User: The target is a YfcL family protein from Pistricoccus aurantiacus.

Target sequence: MSHPQRCEPIIRHVKISFQDTGDHDTMTDPLADRAAAIHEALRHMENHADEDQLFALGYLIPQVPLVMEMAEYEPENVEPEDFDALFAEWLEGTFAEDAMSPQDRGQILMLWLEACQLADAA

Starting nanobody, numbered sequentially along the chain: DVQLQASGGGSVQAGGSLRLSCVASQNIVSDALMGWYRQVPGSQRERVALIHRSRSNYAGSVEGRFTISRDNAKNSIYLQMNNLKPEDSAVYYCRALLYDEYWGQGTQVTVSS

Co-folded model of the target and the binder:
């Protein structure tokens, strides 16, 4: 889908940058914090997964750090839920490139939502 | 285990061009996040350019001058470096990230005034 285009601070060529405040809380980053929480939730789900869930979790887990490596944004311009939107858009692109079946897309998205809910509760 | 071999470094005058290559020992370039980083002695290694599938990004200091590309058939990535400046002098490393992280050994780029 080419039209969540408006998330300008997330989709645009805004670099990940840290202001040099010199000492203390230069690393307040709502996007990275959300990504870490979701990544941890996914790993927890993997440790307790049924055999039929392992493909979907293996598809999701490595992509969380990849999205963060490729993201360009200013920490002061984003909120935690912006990560969820960014990842969903990334995931749709990856589904298309992999010609992912509707059934596998459905399972992957369901587990993604579960991970988001677990990360909300933490 | 994946081995990454970087090459193409050398010495050039400011304004010149170089092309770096990185070959992976296994067929991972199509799926991994691949990238170039650089380091001068005494500093942290810094991102230069990344590529994953159809997406790429660049450090602001090199945008418009450097281009990352890949050739899946040769299991390789490249960094075309144009309009080189003395501050581009560094050891350049290629990196692959999928489940694990792999680094090449690096290739020296030296740009003279």
């Amino acid at each position: 889908m080419s039209h969540p285009q408006r998330c300008e601070p997330i989709i645009r060529h805004v670099k990940i940058s840290f202001q040099d405040t010199g000492d203390h809380d230069t690393m307040t980053d709502p996007l990275a914090d959300r990504a870490a929480a979701i990544h941890e939730a996914l790993r927890h789900m993997e440790n307790h997964a049924d055999e039929d869930q392992l493909f979907a979790l293996g598809y999701l887990i490595p992509q969380v750090p990849l999205v963060m490596e490729m993201a360009e944004y200013e920490p002061e311009n984003v909120e935690p839920e912006d990560f969820d939107a960014l990842f969903a858009e990334w995931l749709e692109g990856t589904f298309a490139e992999d010609a992912m079946s509707p059934q596998d897309r459905g399972q992957i998205l369901m587990l993604w939502l579960e991970a988001c809910q677990l990360a909300d509760a933490a | 285990d994946v081995q990454l071999q970087a090459s193409g470094g050398g010495s050039v005058q400011a304004g010149g061009s170089l092309r770096l290559s990185c070959v992976a020992s296994q067929n991972i370039v199509s799926d991994a996040l691949m990238g170039w980083y650089r380091q001068v002695p005494g500093s942290q290694r810094e991102r230069v350019a990344l590529i994953h599938r159809s997406r790429s990004n660049y450090a602001g200091s090199v945008e418009g001058r450097f281009t990352i590309s890949r050739d899946n058939a040769k299991n390789s990535i490249y960094l075309q470096m144009n309009n080189l400046k003395p501050e581009d002098s560094a050891v350049y490393y290629c990196r692959a990230l999928l489940y694990d992280e792999y680094w090449g050994q690096g290739t020296q780029v030296t740009v003279s005034s």

Reply: All structures and binding outcomes here are computed predictions, with no affinity measurements behind them.

User: What impact does L33M have on the nanobody's binding strength?

Reply: Predicted binding strength decreases. The binder's Leu33, in CDR1, rests against the target's Leu66, Glu69 and Met70. Methionine reaches the same three residues, but the pose shifts. The contacts don't explain the loss, though a longer, more flexible chain may fit less neatly. The starting design remains the template, the best design so far.

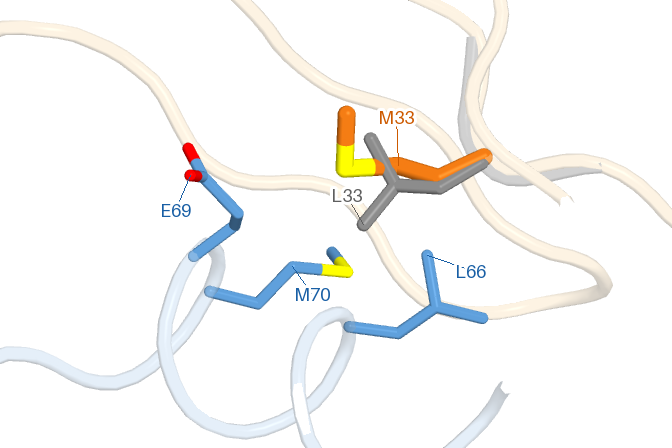
L33M beside the target's Leu66, Glu69 and Met70, with the old side chain in gray, the new in orange and target residues in blue. Throughout, dashed lines are the polar contacts of just the one model drawn; the text counts only contacts that most of the models share.

User: Is L50N a favourable change for binding the target?

Reply: It is predicted to be neutral. Leu50 in CDR2 lies against the target's Met70, while the polar asparagine only grazes Glu69 and Met70 in a shifted pose. That hydrophobic contact seems to contribute little, and the template keeps leucine.

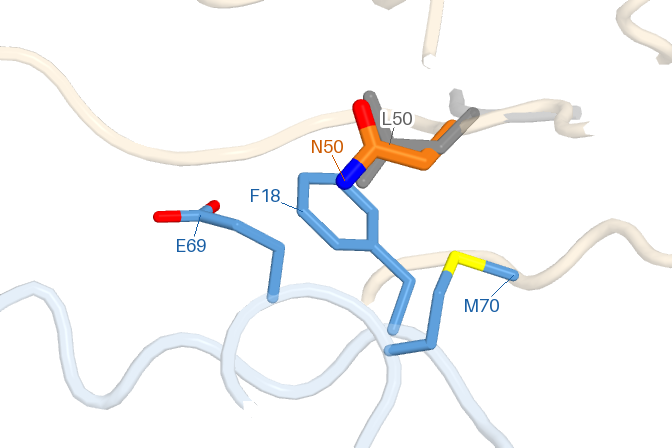
L50N with the target's Phe18, Glu69 and Met70.

User: After H52S, does binding go down?

Reply: Yes, predicted binding falls sharply. His52 in CDR2 sets its ring against the target's Leu66 and Trp90, and the serine mutant has no reliable docking position. Serine is probably too small to replace the ring on this hydrophobic surface, so histidine stays.

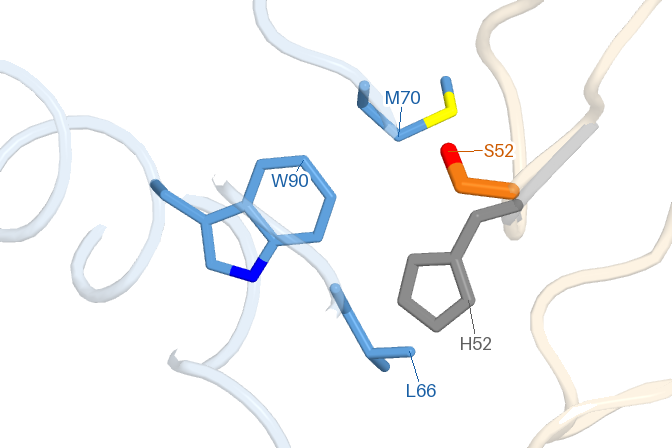
H52S laid onto the template's pose, with the target's Leu66, Met70 and Trp90.

User: Would you categorise R55L as affinity-enhancing, affinity-reducing or affinity-neutral?

Reply: Strongly affinity-reducing, by prediction. Arg55 in CDR2 leans on the target's Trp90, and with leucine the binder cannot be placed with confidence. Arginine's reach and flat, charged tip suit an aromatic ring on an acidic surface, which may be why a shorter, greasy side chain is no substitute.

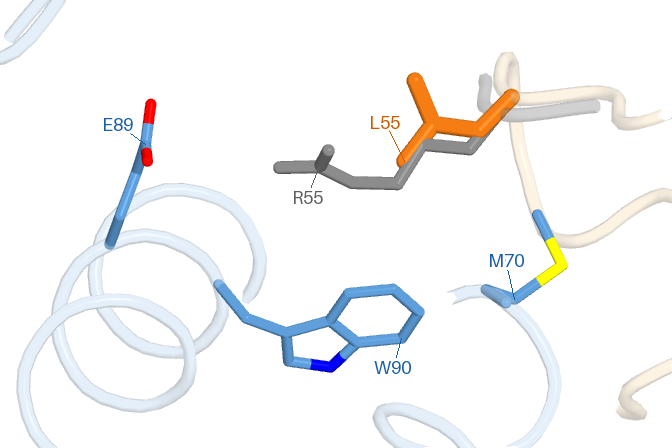
R55L superimposed on the template's pose, with the target's Met70, Glu89 and Trp90.

User: What's the likely effect of R95A?

Reply: Likely a large loss in predicted binding. Arg95 in CDR3 forms a salt bridge with the target's Glu69. Alanine has neither the charge nor the length for that, and no dependable pose emerges. The charge pair appears to be an anchor, and the template retains it.

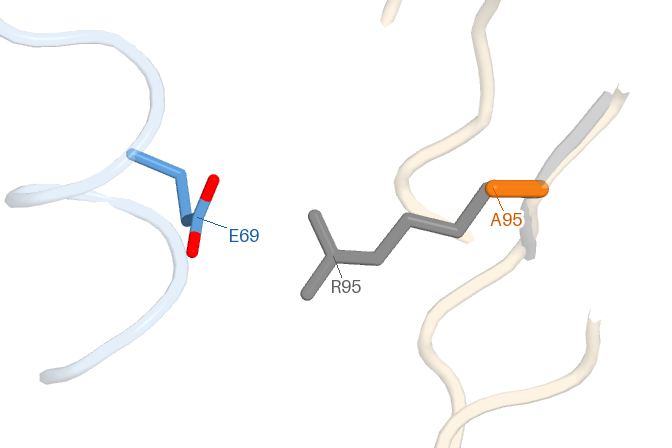
R95A laid onto the template's pose, with the target's Glu69.

User: How does L33R affect binding strength?

Reply: Computed binding strength decreases greatly. Leucine's packing against the target's Leu66, Glu69 and Met70 gives way to an uncertain pose. Although Glu69 offers an opposite charge, arginine is probably too long and polar for this largely hydrophobic spot. Both longer replacements fare worse than leucine.

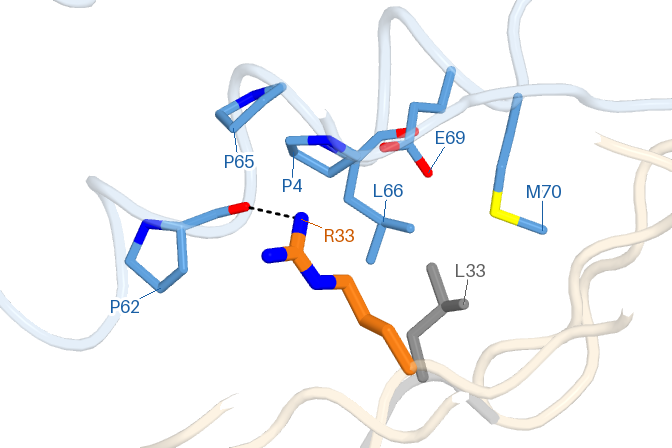
L33R among the target's Pro4, Pro62, Pro65, Leu66, Glu69 and Met70.

User: Would S54D be favourable?

Reply: No, it is predicted to be unfavourable. Ser54 in CDR2 hydrogen-bonds to the target's Glu97, whereas the aspartate mutant has no trustworthy pose. Replacing a hydroxyl donor with a carboxylate plausibly turns attraction into repulsion. Serine stays.

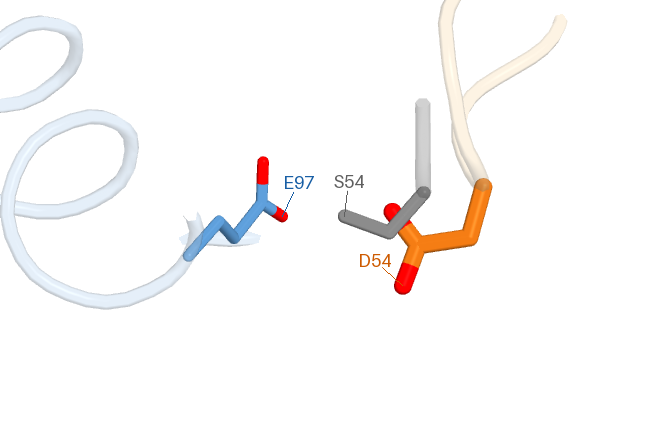
S54D near the target's Glu97.

User: Does binding drop with N57F?

Reply: Yes, it drops steeply in the prediction. Asn57 in CDR2 makes a hydrogen bond to the backbone of the target's Met70 and sits against Glu72. With phenylalanine, the docking becomes uncertain. The ring cannot make that bond and may also be too bulky, so the template keeps asparagine.

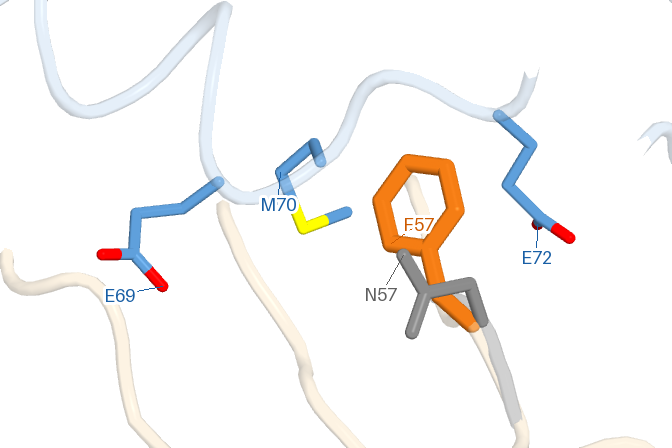
N57F placed on the template's pose, with the target's Glu69, Met70 and Glu72.

User: Which category fits H52I: enhancing, reducing or neutral?

Reply: Reducing, and by a wide predicted margin. Histidine's contacts with the target's Leu66 and Trp90 again give way to a binder with no clear placement. Hydrophobicity alone seems insufficient here, perhaps because branched isoleucine lacks the flat shape and polar nitrogens of histidine. The template is unchanged.

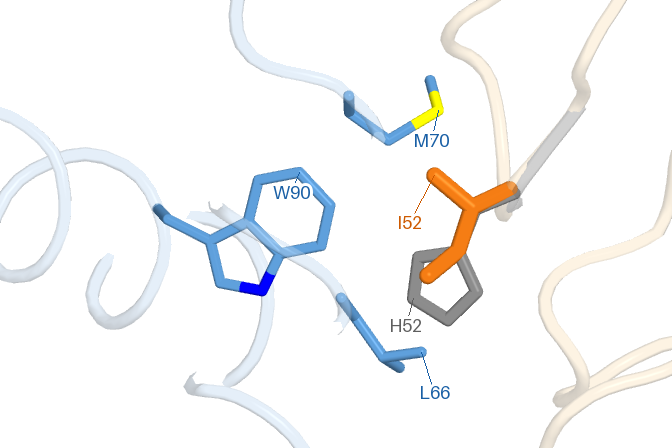
H52I laid onto the template's pose, with the target's Leu66, Met70 and Trp90.

User: What is Y99F likely to do?

Reply: Likely no real change in predicted binding. Tyr99 in CDR3 rests on the target's Pro62, and phenylalanine does the same in a shifted pose. The hydroxyl looks dispensable, but removing it gains nothing, so tyrosine remains.

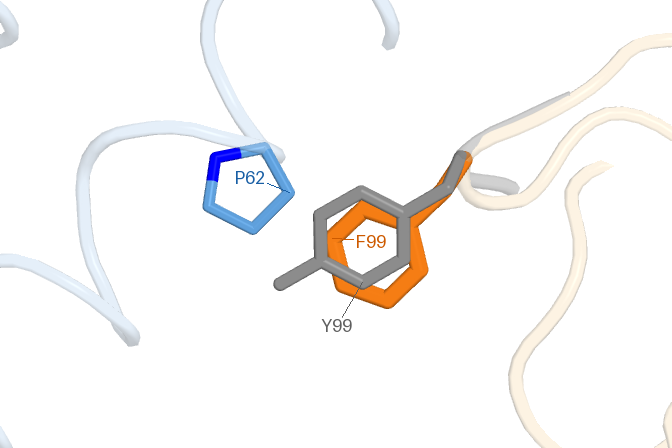
Y99F with the target's Pro62, the template laid onto the mutant's pose.

User: What impact does L33V have on binding strength?

Reply: Predicted binding strength increases. Valine keeps leucine's contacts with the target's Leu66 and Met70 but gives up Glu69. As the pose shifts, the binder's framework joins in: Tyr37 hydrogen-bonds to Glu69, and Arg47 forms a salt bridge with the target's Glu72. The binder's His52 also reaches Met70.

A compact side chain may let the surfaces settle together better, which fits the losses with methionine and arginine. This mutant becomes the template.

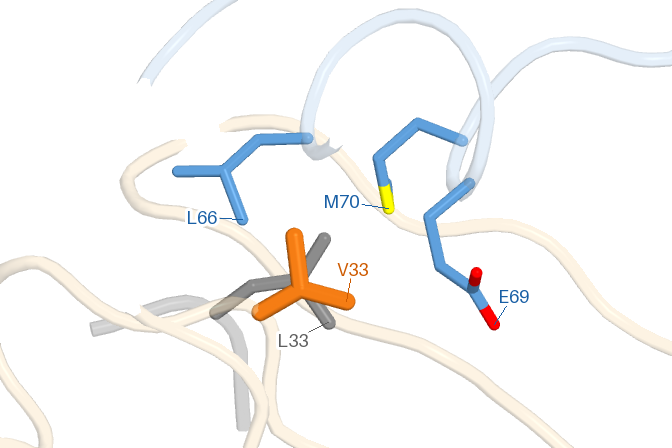
L33V beside the target's Leu66, Glu69 and Met70.

User: On that template, is R95K a favourable substitution?

Reply: Yes, it is predicted to be favourable. Lysine preserves arginine's salt bridge with the target's Glu69, in a shifted pose. Together with the alanine result, this suggests that position 95 needs a positive charge, though the contacts don't show why lysine does better. The template now carries L33V+R95K.

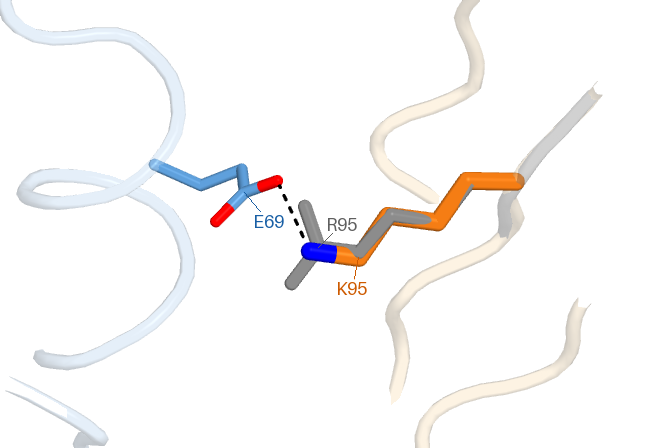
R95K with the target's Glu69, the previous template laid onto the new pose.

User: After Y99I, does binding weaken?

Reply: No, predicted binding stays level. In this template, Tyr99 touches the target's Gln5 and Pro62. The pose shifts with isoleucine, which makes no lasting contact with the target. Since even losing the ring costs little, this position appears peripheral. The template keeps tyrosine.

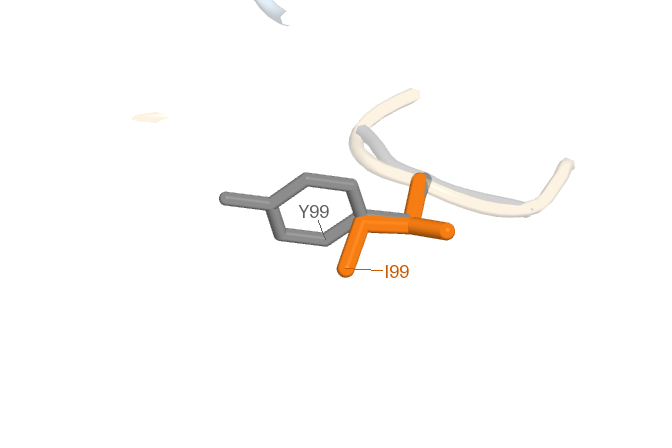
Y99I, with the template laid onto the mutant's pose and no target residue close enough to draw.

User: How would you categorise Y58R?

Reply: Affinity-enhancing, according to the prediction. The pose shifts, but position 58 in CDR2 only brushes the target's Glu72 with either side chain, so direct contacts don't account for the gain. Extra positive charge near an acidic surface might help at longer range. The template becomes L33V+Y58R+R95K.

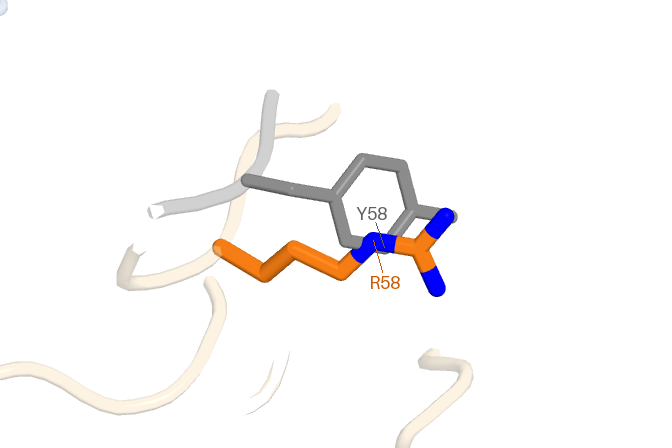
Y58R, with no target residue close enough to draw.

User: What's the likely effect of L97D?

Reply: Likely a major loss in predicted binding. Leu97 in CDR3 fits against the target's Leu66 and Glu69, whereas aspartate puts a negative charge close to Glu69. The pose shifts, and three other binder contacts disappear: Val33 with Met70, Tyr37 with Glu69 and His52 with Trp90. Repulsion and lost hydrophobic packing probably unsettle the wider interface, so leucine stays.

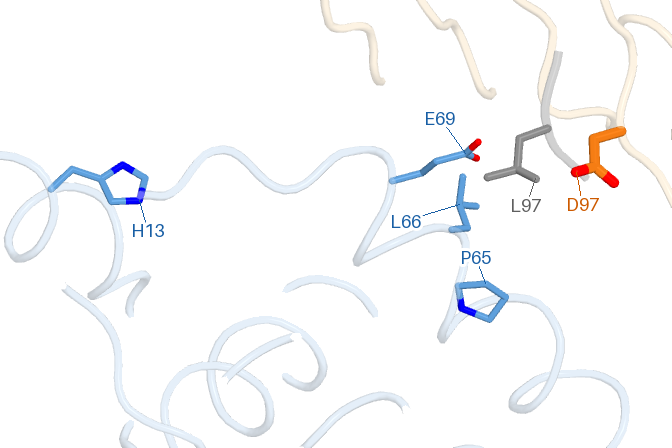
L97D with the target's His13, Pro65, Leu66 and Glu69.

User: How does H52Y change binding strength?

Reply: Modelled binding strength decreases greatly. In this template, His52 contacts the target's Met70 and Trp90, and tyrosine adds Leu66. In the shifted pose, the binder's Arg55 gains a hydrogen bond to the target's Thr94 and a salt bridge with Glu97, but the binder's Arg47 loses its salt bridge with Glu72.

The new contacts make so large a loss hard to explain, though the bigger ring may push the binder into a poorer fit. With serine and isoleucine also faring badly, the site seems to favour histidine's particular size and polarity, and the template keeps it.

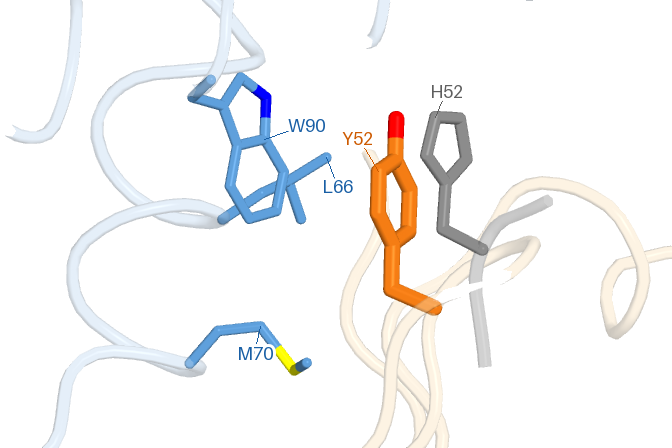
H52Y against the target's Leu66, Met70 and Trp90.

User: Is R53T favourable for binding?

Reply: No, it is predicted to be highly unfavourable. Arg53 in CDR2 lies along the target's Glu97 and forms salt bridges with both Glu97 and Asp98. The threonine mutant finds no convincing pose, probably because a short, neutral side chain cannot engage that acidic pair. Arginine stays.

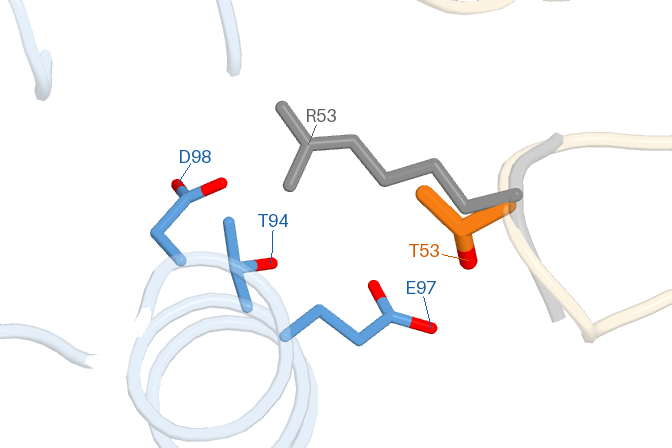
R53T laid onto the template's pose, with the target's Thr94, Glu97 and Asp98.

User: Which design is best overall?

Reply: The L33V+Y58R+R95K mutant is predicted to bind far better than the starting nanobody, and its interface is modelled with confidence.

Its sequence is: DVQLQASGGGSVQAGGSLRLSCVASQNIVSDAVMGWYRQVPGSQRERVALIHRSRSNRAGSVEGRFTISRDNAKNSIYLQMNNLKPEDSAVYYCKALLYDEYWGQGTQVTVSS

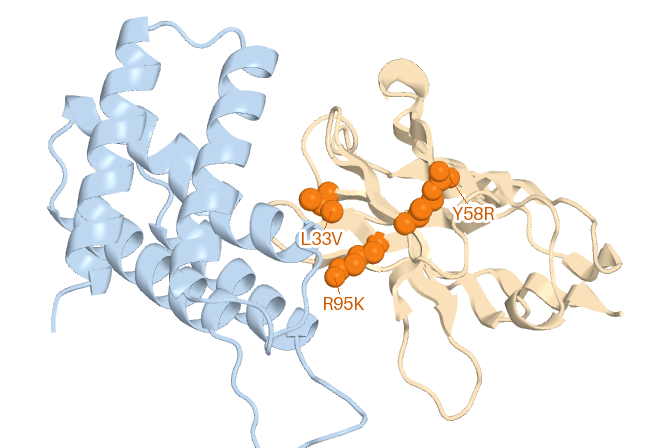
The whole final complex, with the target in pale blue, the binder in pale orange and the side chains that differ from the start as orange spheres.

User: What does this target want from a binder?

Reply: The predictions favour compact packing on the target's mostly helical patch of Leu66, Met70 and Trp90, with positive charges and hydrogen-bond donors for the acidic residues around it.

For packing, they favour a small hydrophobic valine at binder position 33, leucine at 97, histidine at 52 and arginine at 55 against Trp90. Among the polar contacts, the binder's Arg53 pairs with the target's Glu97 and Asp98, Ser54 bonds to Glu97, and Asn57 bonds to the Met70 backbone. Position 95 needs a positive charge for Glu69, preferably lysine. Framework residues Tyr37 and Arg47 add links to the target's Glu69 and Glu72, though neither is tested by substitution. Arginine at 58 helps for less clear reasons, while positions 50 and 99 tolerate the changes tried.

The predictions disfavour long side chains at 33, acidic ones at 54 or 97, a bulky ring at 57, serine, isoleucine or tyrosine at 52, and loss of the long, positively charged side chains at 53, 55 or 95.